How does a small protein hold on to a surface where greasy side chains lie among charged and polar ones? It must cover the hydrocarbon while giving each polar group it buries a partner to replace water. That is the problem posed by this target, the ATPase of an ABC-type transport system associated with Fe-S cluster assembly.

Target sequence: MSAILEIQSLHANVGDKQILRGVNLTIGAGEVHAIMGPNGSGKSTLSNVILGHPKYTITSGDILFRGESILKLSTDERARLGLFLSFQYPTALPGVTIGNFLKSILKAHRGKDVPVKEFKQELKTAMDLLEVPQSFIGRYVNDGFSGGEKKRAEILQMNLLKPVLSILDETDSGLDIDALRIVSEGINANRNPERSILLITHYQRMLNYIVPDFVHVFADGRILETGGKDLSLKLEEVGYDWILEREGVK

The starting design is an 89-residue minibinder: QEPVNAYLYRADYDEELGELWAALVLDMDVDDDGENELVSVTMRYSGDKMTIKARLGDRVVTVTKPRPPVPPETIDVYAIHAAVKAALR

Predicted complex (target, then binder):
């Protein structure tokens, strides 16, 4: 059985400092995984290593995406294989309209210009789902956007790209209840048995809408325990200290 | 000024160092033949410099320019587009 993502004993550094200390993770098709951990645990480091952020050096281990090692691929090459990462920093791009932004990535992923009629139809469907007004298309990416607008623009991209694996790092941060619901509905609308999700979060909020099949507790550059949704509920109730003490991290 | 055809895959801003890194693609007419090509770009603001690595097929160029006069966390897509076009001609 081929996993969508397989992380095999992954070790990584920033400069001389070790930040991943033997990560093992397997994500099957259609599965929802959540990585949870305290702030400073290194859980966002894992997402950056998976995307190929140049400040991280993999010292041993491997990352297989759809059965193939991605260690030698650039960030854009990894994305074109069907890997989507949420923005870590939603940088403004004055001079790039949302419309041109979306056409550019569809061309890059599909290898050709998307016919105008097809693009308009796909875009309308995704915008209606995310309650995004038509005027949004002419605005510059993230320029003057609210936190909710930035997240809806991000999930709009995900719905158009239809990635095989979506890595959503702190997607629920800064959202009010209504924005969280709309964003979560947009994420769930993209799911099917061949599309997988990796949520990286500190809190239970989004997991109430996007229910994980597996929950992984992450600290000290490694996974300490894997469980089901009941593990995330326990962490919300009692915090992380019990598992950090048990595993010798504290 | 005409909008740029571009997509941002990822950006990472380090507030302590004032450094920005980004991975993007530009859909641009590199040789003014009316045909656009997709150019893969990584860029970094560090100190008073902007470093750009651009890839078009087997062609790889690295360009260093003065840091553009924009907020430190903002990507100046016009400066990047101009530098890449000049380097790939």
């Amino acid at each position: 059985m081929s996993a969508i993502l397989e992380i095999q004993s992954l070790h990584a550094n920033v400069g001389d400092k070790q930040i991943l200390r033997g990560v093992n993770l397997t994500i099957g098709a259609g599965e929802v995984h959540a990585i949870m951990g305290p702030n400073g645990s290194g859980k966002s480091t894992l997402s950056n290593v998976i995307l190929g952020h140049p400040k991280y050096t993999i010292t041993s281990g491997d990352i297989l995406f759809r059965g193939e090692s991605i260690l030698k691929l650039s960030t854009d090459e990894r994305a074109r294989l069907g890997l989507f990462l949420s923005f870590q920093y939603p940088t403004a791009l004055p001079g790039v309209t949302i419309g041109n932004f979306l056409k550019s990535i569809l061309k890059a992923h599909r290898g050709k210009d998307v016919p105008v009629k097809e693009f308009k139809q796909e875009l309308k469907t995704a915008m209606d789902l995310l309650e995004v007004p038509q005027s949004f298309i002419g605005r510059y990416v993230n320029d003057g956007f609210s936190g909710g607008e930035k997240k809806r623009a991000e999930i709009l991209q995900m719905n158009l790209l239809k990635p095989v694996l979506s890595i959503l790092d702190e997607t629920d941060s800064g959202l009010d209840i209504d924005a969280l619901r709309i964003v979560s509905e947009g994420i769930n609308a993209n799911r099917n048995p061949e599309r997988s999700i990796l949520l990286i979060t500190h809190y239970q909020r989004m997991l109430n809408y996007i229910v994980p099949d597996f929950v992984h507790v992450f600290a000290d550059g490694r996974i300490l325990e894997t469980g089901g949704k009941d593990l995330s509920l326990k962490l919300e109730e009692v915090g992380y200290d019990w598992i950090l003490e048990r595993e010798g991290v504290k | 000024q005409e909008p740029v055809n571009a997509y941002l895959y990822r950006a990472d801003y380090d507030e302590e160092l004032g450094e920005l890194w980004a991975a993007l693609v530009l859909d641009m007419d590199v040789d003014d033949d009316g045909e656009n090509e997709l150019v893969s770009v990584t860029m970094r603001y560090s100190g008073d410099k902007m470093t750009i690595k651009a890839r078009l097929g087997d062609r790889v160029v690295t360009v260093t320019k003065p840091r553009p006069p924009v907020p430190p966390e903002t990507i100046d897509v016009y400066a990047i587009h101009a530098a890449v076009k000049a380097a790939l001609r």

All structures and binding outcomes here are computed rather than measured. Each round swaps binder residues in the template, the best design so far, and is judged against it.

## Round 1: positions 4, 8 and 27

What happens with Val4→Ala in a loop, Leu8→Lys in the first strand and Asp27→Glu in the second?

Prediction: affinity decreases sharply, so the starting design remains the template. Leu8 rests against the target's Phe87, Leu93 and Phe101; lysine gives these up and hydrogen-bonds to the backbone of target Thr91. Ala4 loses the backbone hydrogen bond to target Gly95, while Glu27 preserves the salt bridge to target Lys107. A charge probably suits the greasy patch poorly, though the swaps are not tested separately.

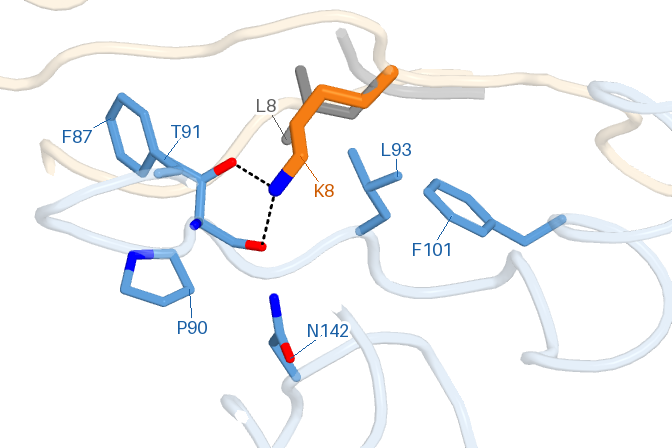
Leu8→Lys near Phe87, Thr91, Leu93 and Phe101, with the old side chain gray, the new one orange and target residues blue. Dashes in these pictures mark polar contacts in a single prediction; the discussion ignores those that don't recur across predictions.

## Round 2: positions 27 and 38

What follows from Asp27→Asn and, in the third strand, Leu38→Ala?

Prediction: affinity is essentially unchanged, and the template stays. Asn27 gives up the salt bridge to target Lys107 but also ends a like-charge approach to target Asp113. Ala38 loses leucine's contact with target Lys107 and Ala108. New contacts from the binder's Asn5 and Tyr7 to target Ser104 may compensate.

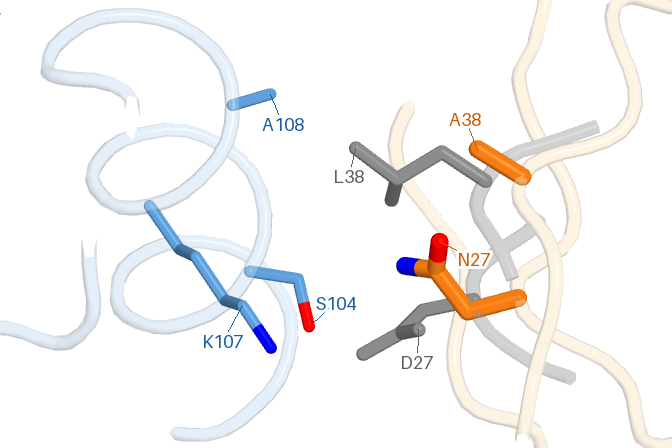
Asp27→Asn and Leu38→Ala near target Ser104, Lys107 and Ala108.

## Round 3: positions 73, 74 and 77

How does the binder fare with the loop swaps Glu73→Lys and Thr74→Ser, plus Val77→Leu in its helix?

Prediction: binding is diminished, and the swaps are dropped. The loop residues lose their hold on target Tyr89 and Pro94. Leu77 keeps target Val96 but trades Gly95 for Leu93, and the binder's Pro3 and Val4 also lose contacts. The grip on this target loop seems to loosen at both ends.

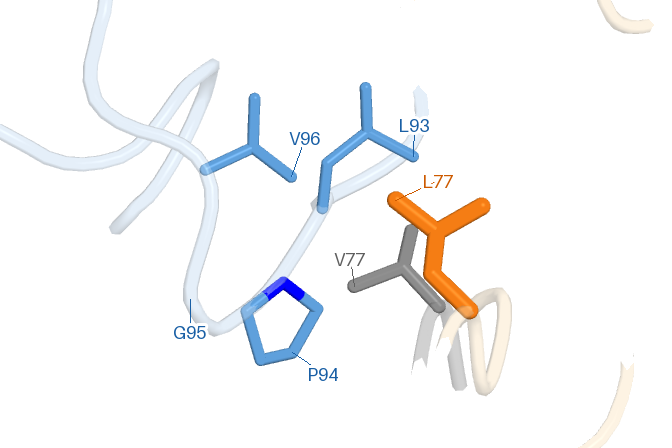
Val77→Leu beside target Leu93, Pro94, Gly95 and Val96.

## Round 4: positions 12 and 21

What do Asp12→Lys and Trp21→Met, on the first two strands, do?

Prediction: affinity decreases; the template is unchanged. Asp12 hydrogen-bonds to target His53 and pairs with target Lys55, whereas lysine merely leans on His53. Trp21 covers the target's Leu51, His53 and Pro54, but the slimmer methionine meets only Pro54 and Lys55. Lost charge pairing and lost ring surface could both contribute.

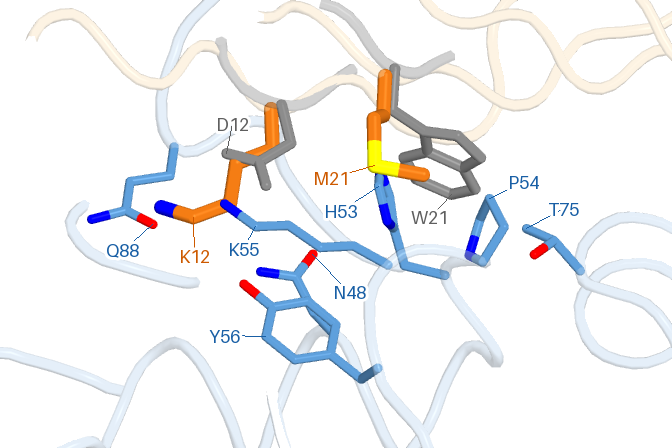
Trp21→Met and Asp12→Lys near target His53, Pro54 and Lys55.

## Round 5: positions 3, 73 and 74

What comes of the loop swaps Pro3→Glu, Glu73→Thr and Thr74→Val?

Prediction: affinity increases, and this design becomes the template. Glu3 retains contact with target Thr97 and adds a hydrogen bond to target Asn100. Thr73 still meets target Tyr89, and Val74 offers target Pro94 a wholly nonpolar side chain. The binder's Ile75 gains a backbone hydrogen bond to target Ala92. The loops appear better seated, although no single swap can take the credit.

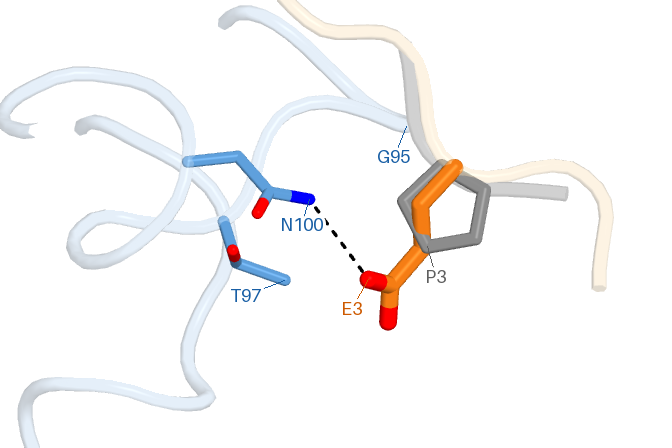
Pro3→Glu near target Gly95, Thr97 and Asn100.

## Round 6: positions 8 and 71

Does it matter if we make Leu8→Ile together with Pro71→Ser in a loop?

Prediction: binding is greatly diminished, and neither swap is kept. Ile8 retains leucine's partners, target Leu93 and Phe101, and also touches Phe87. Position 71 has no lasting target contact either way. The contacts do not explain the drop; losing proline's rigidity is one untested possibility.

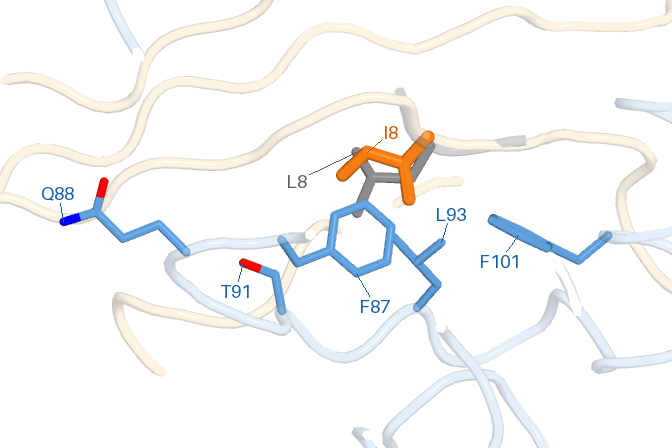
Leu8→Ile among target Phe87, Leu93 and Phe101.

## Round 7: positions 10, 23 and 36

What is the effect of the strand swaps Arg10→Met and Ala23→Asn, with Asn36→Asp in a loop?

Prediction: affinity decreases, so the template stands. Met10 loses arginine's hydrogen bonds to target Asn48 and the Phe87 backbone, lying instead against Leu51, His53, Pro54 and Thr75. Asn23 keeps target Thr75 and adds hydrogen bonds to Asp76, while position 36 only grazes target Lys107 in either form. The binder's Ala6 also loses target Val96 and Ser104. The new bonds apparently fail to offset the losses.

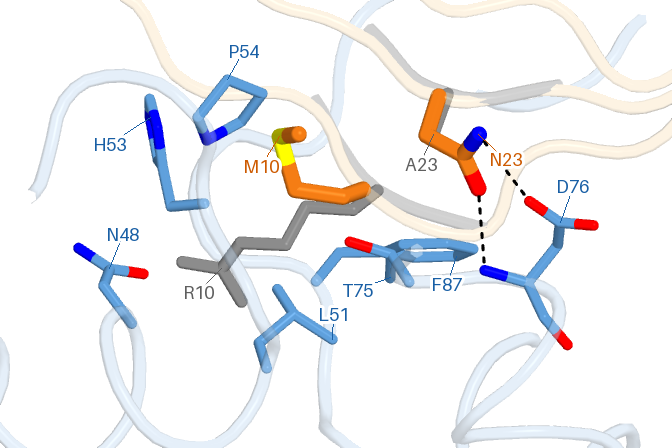
Arg10→Met and Ala23→Asn near target Asn48, Leu51, Thr75 and Asp76.

## Round 8: positions 6, 7 and 77

How do Ala6→Ser and Tyr7→Arg in the first strand combine with Val77→Pro?

Prediction: affinity decreases steeply, and the design is set aside. No reliable bound arrangement emerges, so the new contacts are unknown. In the template, Tyr7 lies against target Phe101 and Ile105 and hydrogen-bonds to Gln157, while the binder's Ala6 and Val77 both touch target Val96. A charge in a largely nonpolar site, or a proline in the helix, could be disruptive.

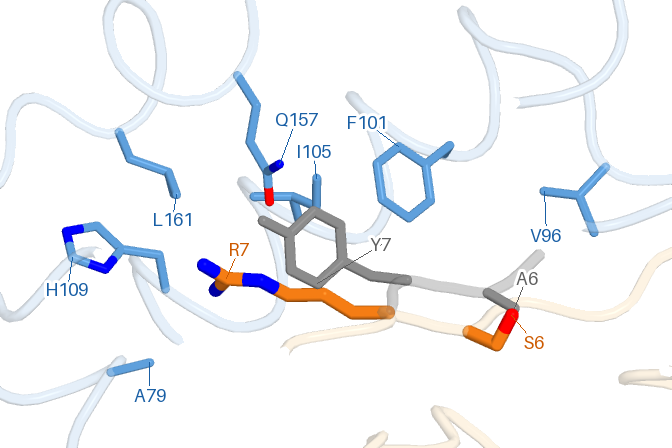
Tyr7→Arg and Ala6→Ser, drawn with target Val96, Phe101, Ile105 and Gln157.

## Round 9: positions 4 and 60

What about Val4→Ile, with Val60→Glu in the fifth strand?

Prediction: the pair boosts binding and gives us a new template. Ile4 keeps the backbone hydrogen bond to target Gly95, and its longer side chain reaches Val96. The binder's Arg10 regains a hydrogen bond to target Gln88. Position 60 makes no lasting target contact, so the added nonpolar contact is the more visible explanation, though an indirect effect of Glu60 remains possible.

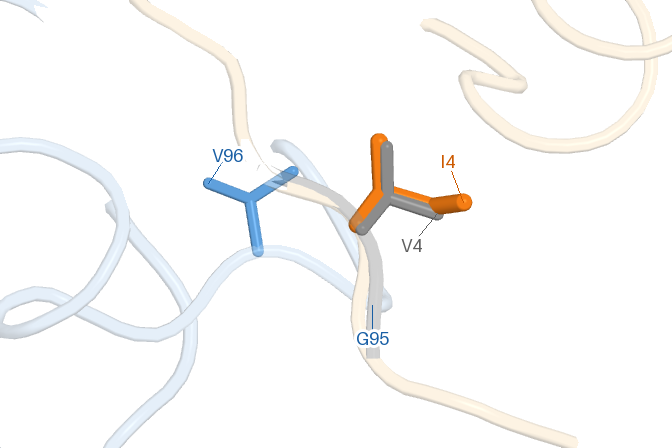
Val4→Ile beside target Gly95 and Val96.

## Round 10: positions 3, 12 and 20

Where do Glu3→Asp, Asp12→Trp and the second-strand swap Leu20→Ile leave us?

Prediction: affinity holds about level, and we keep the template. Asp3 leaves target Thr97 and Asn100 to hydrogen-bond with Tyr140. Trp12 forfeits the salt bridge to target Lys55 but spreads over Asn48, His53, Pro54 and Thr75, hydrogen-bonding to Asn48. Ile20 loses only a faint touch on target Thr91. Broad ring contact may stand in for the charge pair.

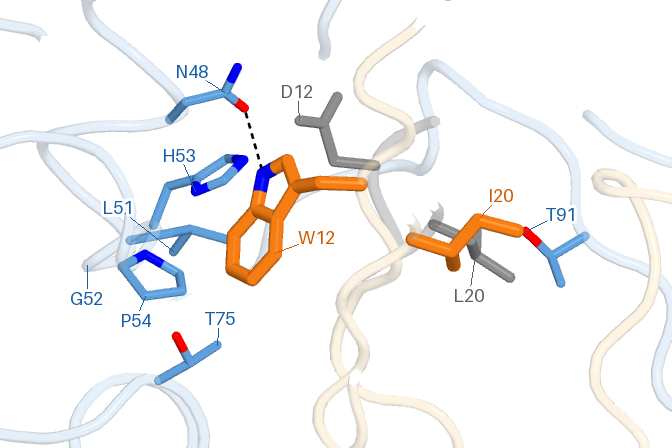
Asp12→Trp and Leu20→Ile near target Asn48, His53, Pro54 and Thr91.

## Round 11: positions 38 and 75

What results from Leu38→Gln and the loop swap Ile75→Leu?

Prediction: a large decrease in affinity, so both are discarded. Gln38 keeps target Lys107 and Ala108 and adds hydrogen bonds to the target backbone. Leu75 reproduces isoleucine's contacts with target Thr91, Ala92 and Leu93. These local contacts do not account for the result. Farther away, the binder's Arg10 loses target Ser47 and Asp169, which may signal a shifted fit.

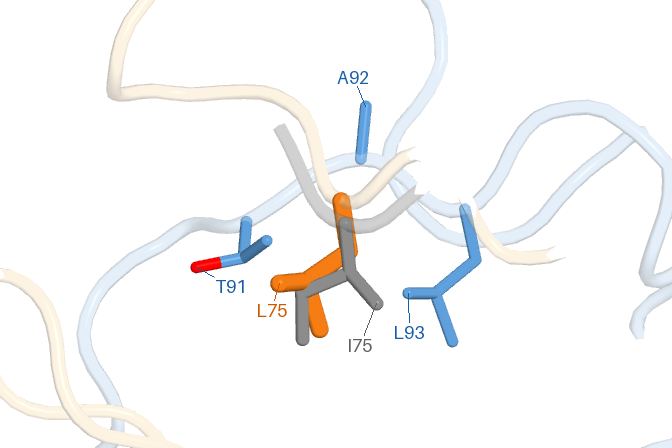
Ile75→Leu beside target Thr91, Ala92 and Leu93.

## Round 12: positions 6 and 77

What if Ala6→Ser is paired with Val77→Ser?

Prediction: binding is diminished, and the template carries on. Ser6 retains the backbone hydrogen bond to target Ser104 but loses Val96. Ser77 only brushes target Leu93 and Val96, where valine sits snugly. Small hydroxyl-bearing side chains probably cover this greasy surface poorly.

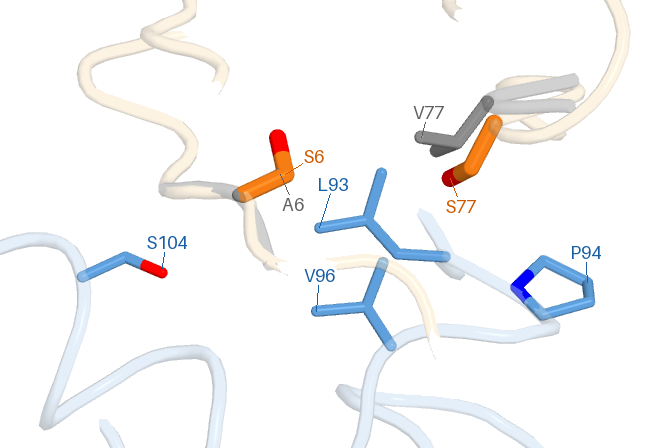
Ala6→Ser and Val77→Ser near target Leu93, Val96 and Ser104.

## Round 13: positions 9 and 40

How does the design respond to Tyr9→Phe in the first strand and Ser40→Asn in the third?

Prediction: affinity falls markedly, and neither swap goes forward. Without the hydroxyl, Phe9 keeps target Asp76 and Ala79 but loses Ile105. Asn40 exchanges serine's hydrogen bond to target Asp76 for one to Arg80. The binder's Arg10 again loses target Ser47 and Asp169. Either swap could be responsible for unsettling the sheet's fit.

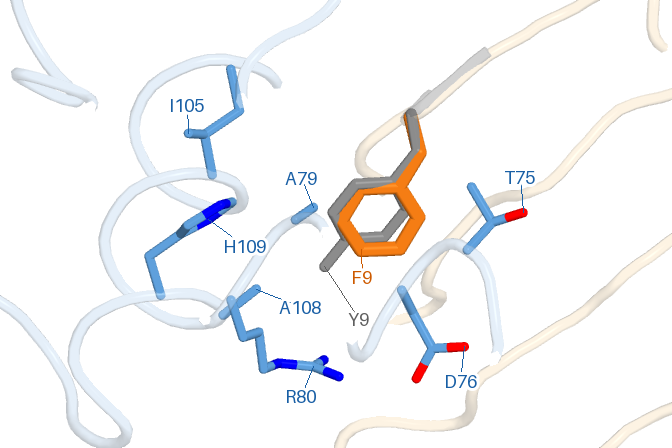
Tyr9→Phe near target Asp76, Ala79 and Ile105.

## Round 14: positions 7 and 38

What happens when isoleucine enters twice, as Tyr7→Ile and Leu38→Ile?

Prediction: affinity decreases, leaving the template in place. Ile7 still meets target Phe101 and Ile105 but cannot supply tyrosine's hydrogen bond to Gln157. Ile38 only skims target Arg80 and Ala108, and the binder's Glu3 and Ile4 lose their hydrogen bonds to the target. Hydrophobicity alone seems insufficient to preserve the fit.

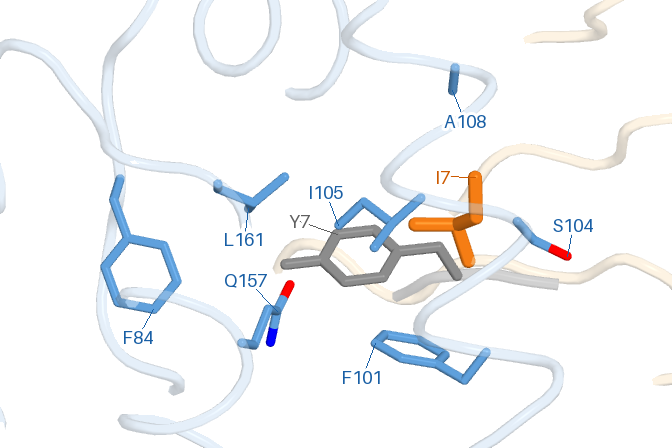
Tyr7→Ile near target Phe101, Ile105 and Gln157.

## Round 15: positions 8 and 10

What do we get from Leu8→Val with Arg10→Tyr?

Prediction: affinity stays much the same, as does the template. Val8 keeps target Phe87, Leu93 and Phe101, so a branch near the backbone cannot by itself explain round 6. Tyr10 abandons arginine's hydrogen bonds and its salt bridge to target Asp169, settling against Leu51, His53 and Thr75. Aromatic contact may compensate for that polar network.

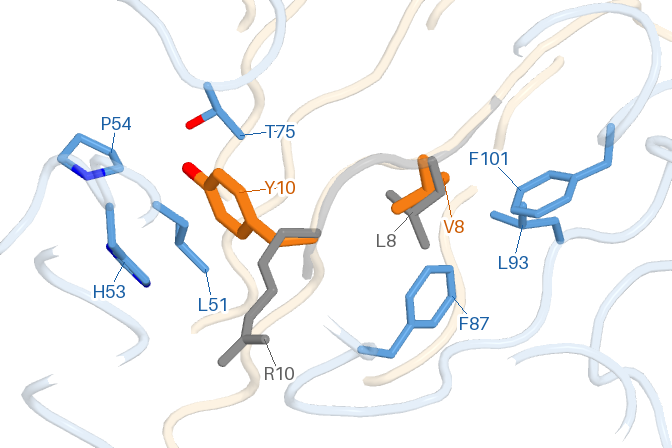
Arg10→Tyr and Leu8→Val near target Leu51, His53, Phe87 and Phe101.

## Round 16: positions 5 and 7

What follows when Asn5→Asp accompanies Tyr7→Arg in the first strand?

Prediction: binding is strongly diminished, and the swaps are not adopted. Position 5 touches the target only lightly in either form. Arg7 keeps target Ile105 but loses Phe101 and Gln157, while the binder's Ile4 and Ala6 both lose target Val96. Together with round 8, this suggests arginine is a poor substitute for the ring, though neither round isolates it.

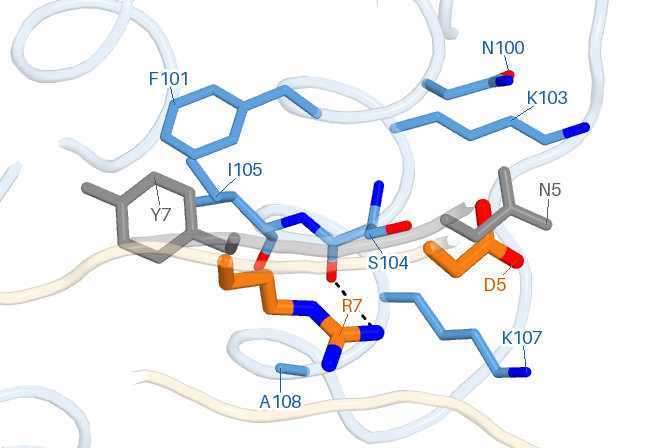
Tyr7→Arg and Asn5→Asp near target Asn100, Phe101, Ser104 and Ile105.

## What does this target want?

The best design comes from round 9 and carries Pro3→Glu, Val4→Ile, Val60→Glu, Glu73→Thr and Thr74→Val. Its predicted affinity is far above that of the start, and its interface is modelled with confidence.

Final sequence: QEEINAYLYRADYDEELGELWAALVLDMDVDDDGENELVSVTMRYSGDKMTIKARLGDREVTVTKPRPPVPPTVIDVYAIHAAVKAALR

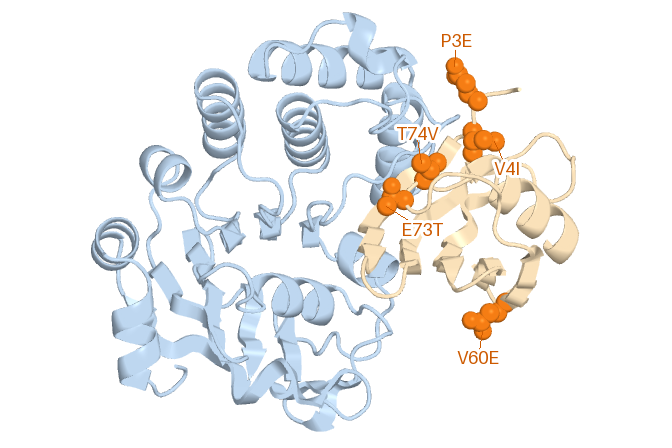
The final complex, with the target pale blue, the binder pale orange and side chains that differ from the start as orange spheres.

Because the swaps come in groups, lessons about single positions are inferences. The predictions favor a first strand anchored by Tyr7, with its ring against target Phe101 and Ile105 and its hydrogen bond to Gln157, and by an aliphatic leucine or valine at position 8. They favor keeping Tyr9 and Ser40 by target Asp76, and Trp21 over target Leu51, His53 and Pro54.

Along the target stretch from Tyr89 to Val96, the favored binder residues are the nonpolar Ile4, Ala6, Val74, Ile75 and Val77, flanked by Thr73 and by Glu3, which reaches target Asn100. Binder positions 10 and 12 appear to accept either charged partners, arginine and aspartate, or broad aromatic rings. The salt bridge from Asp27 looks dispensable.

The predictions argue against positive charge at binder positions 7, 8 and 12, and against serine at 6 and 77. They also counsel care with mild-looking swaps: designs containing Pro71→Ser, Ile75→Leu or Tyr9→Phe all lose heavily in predicted affinity.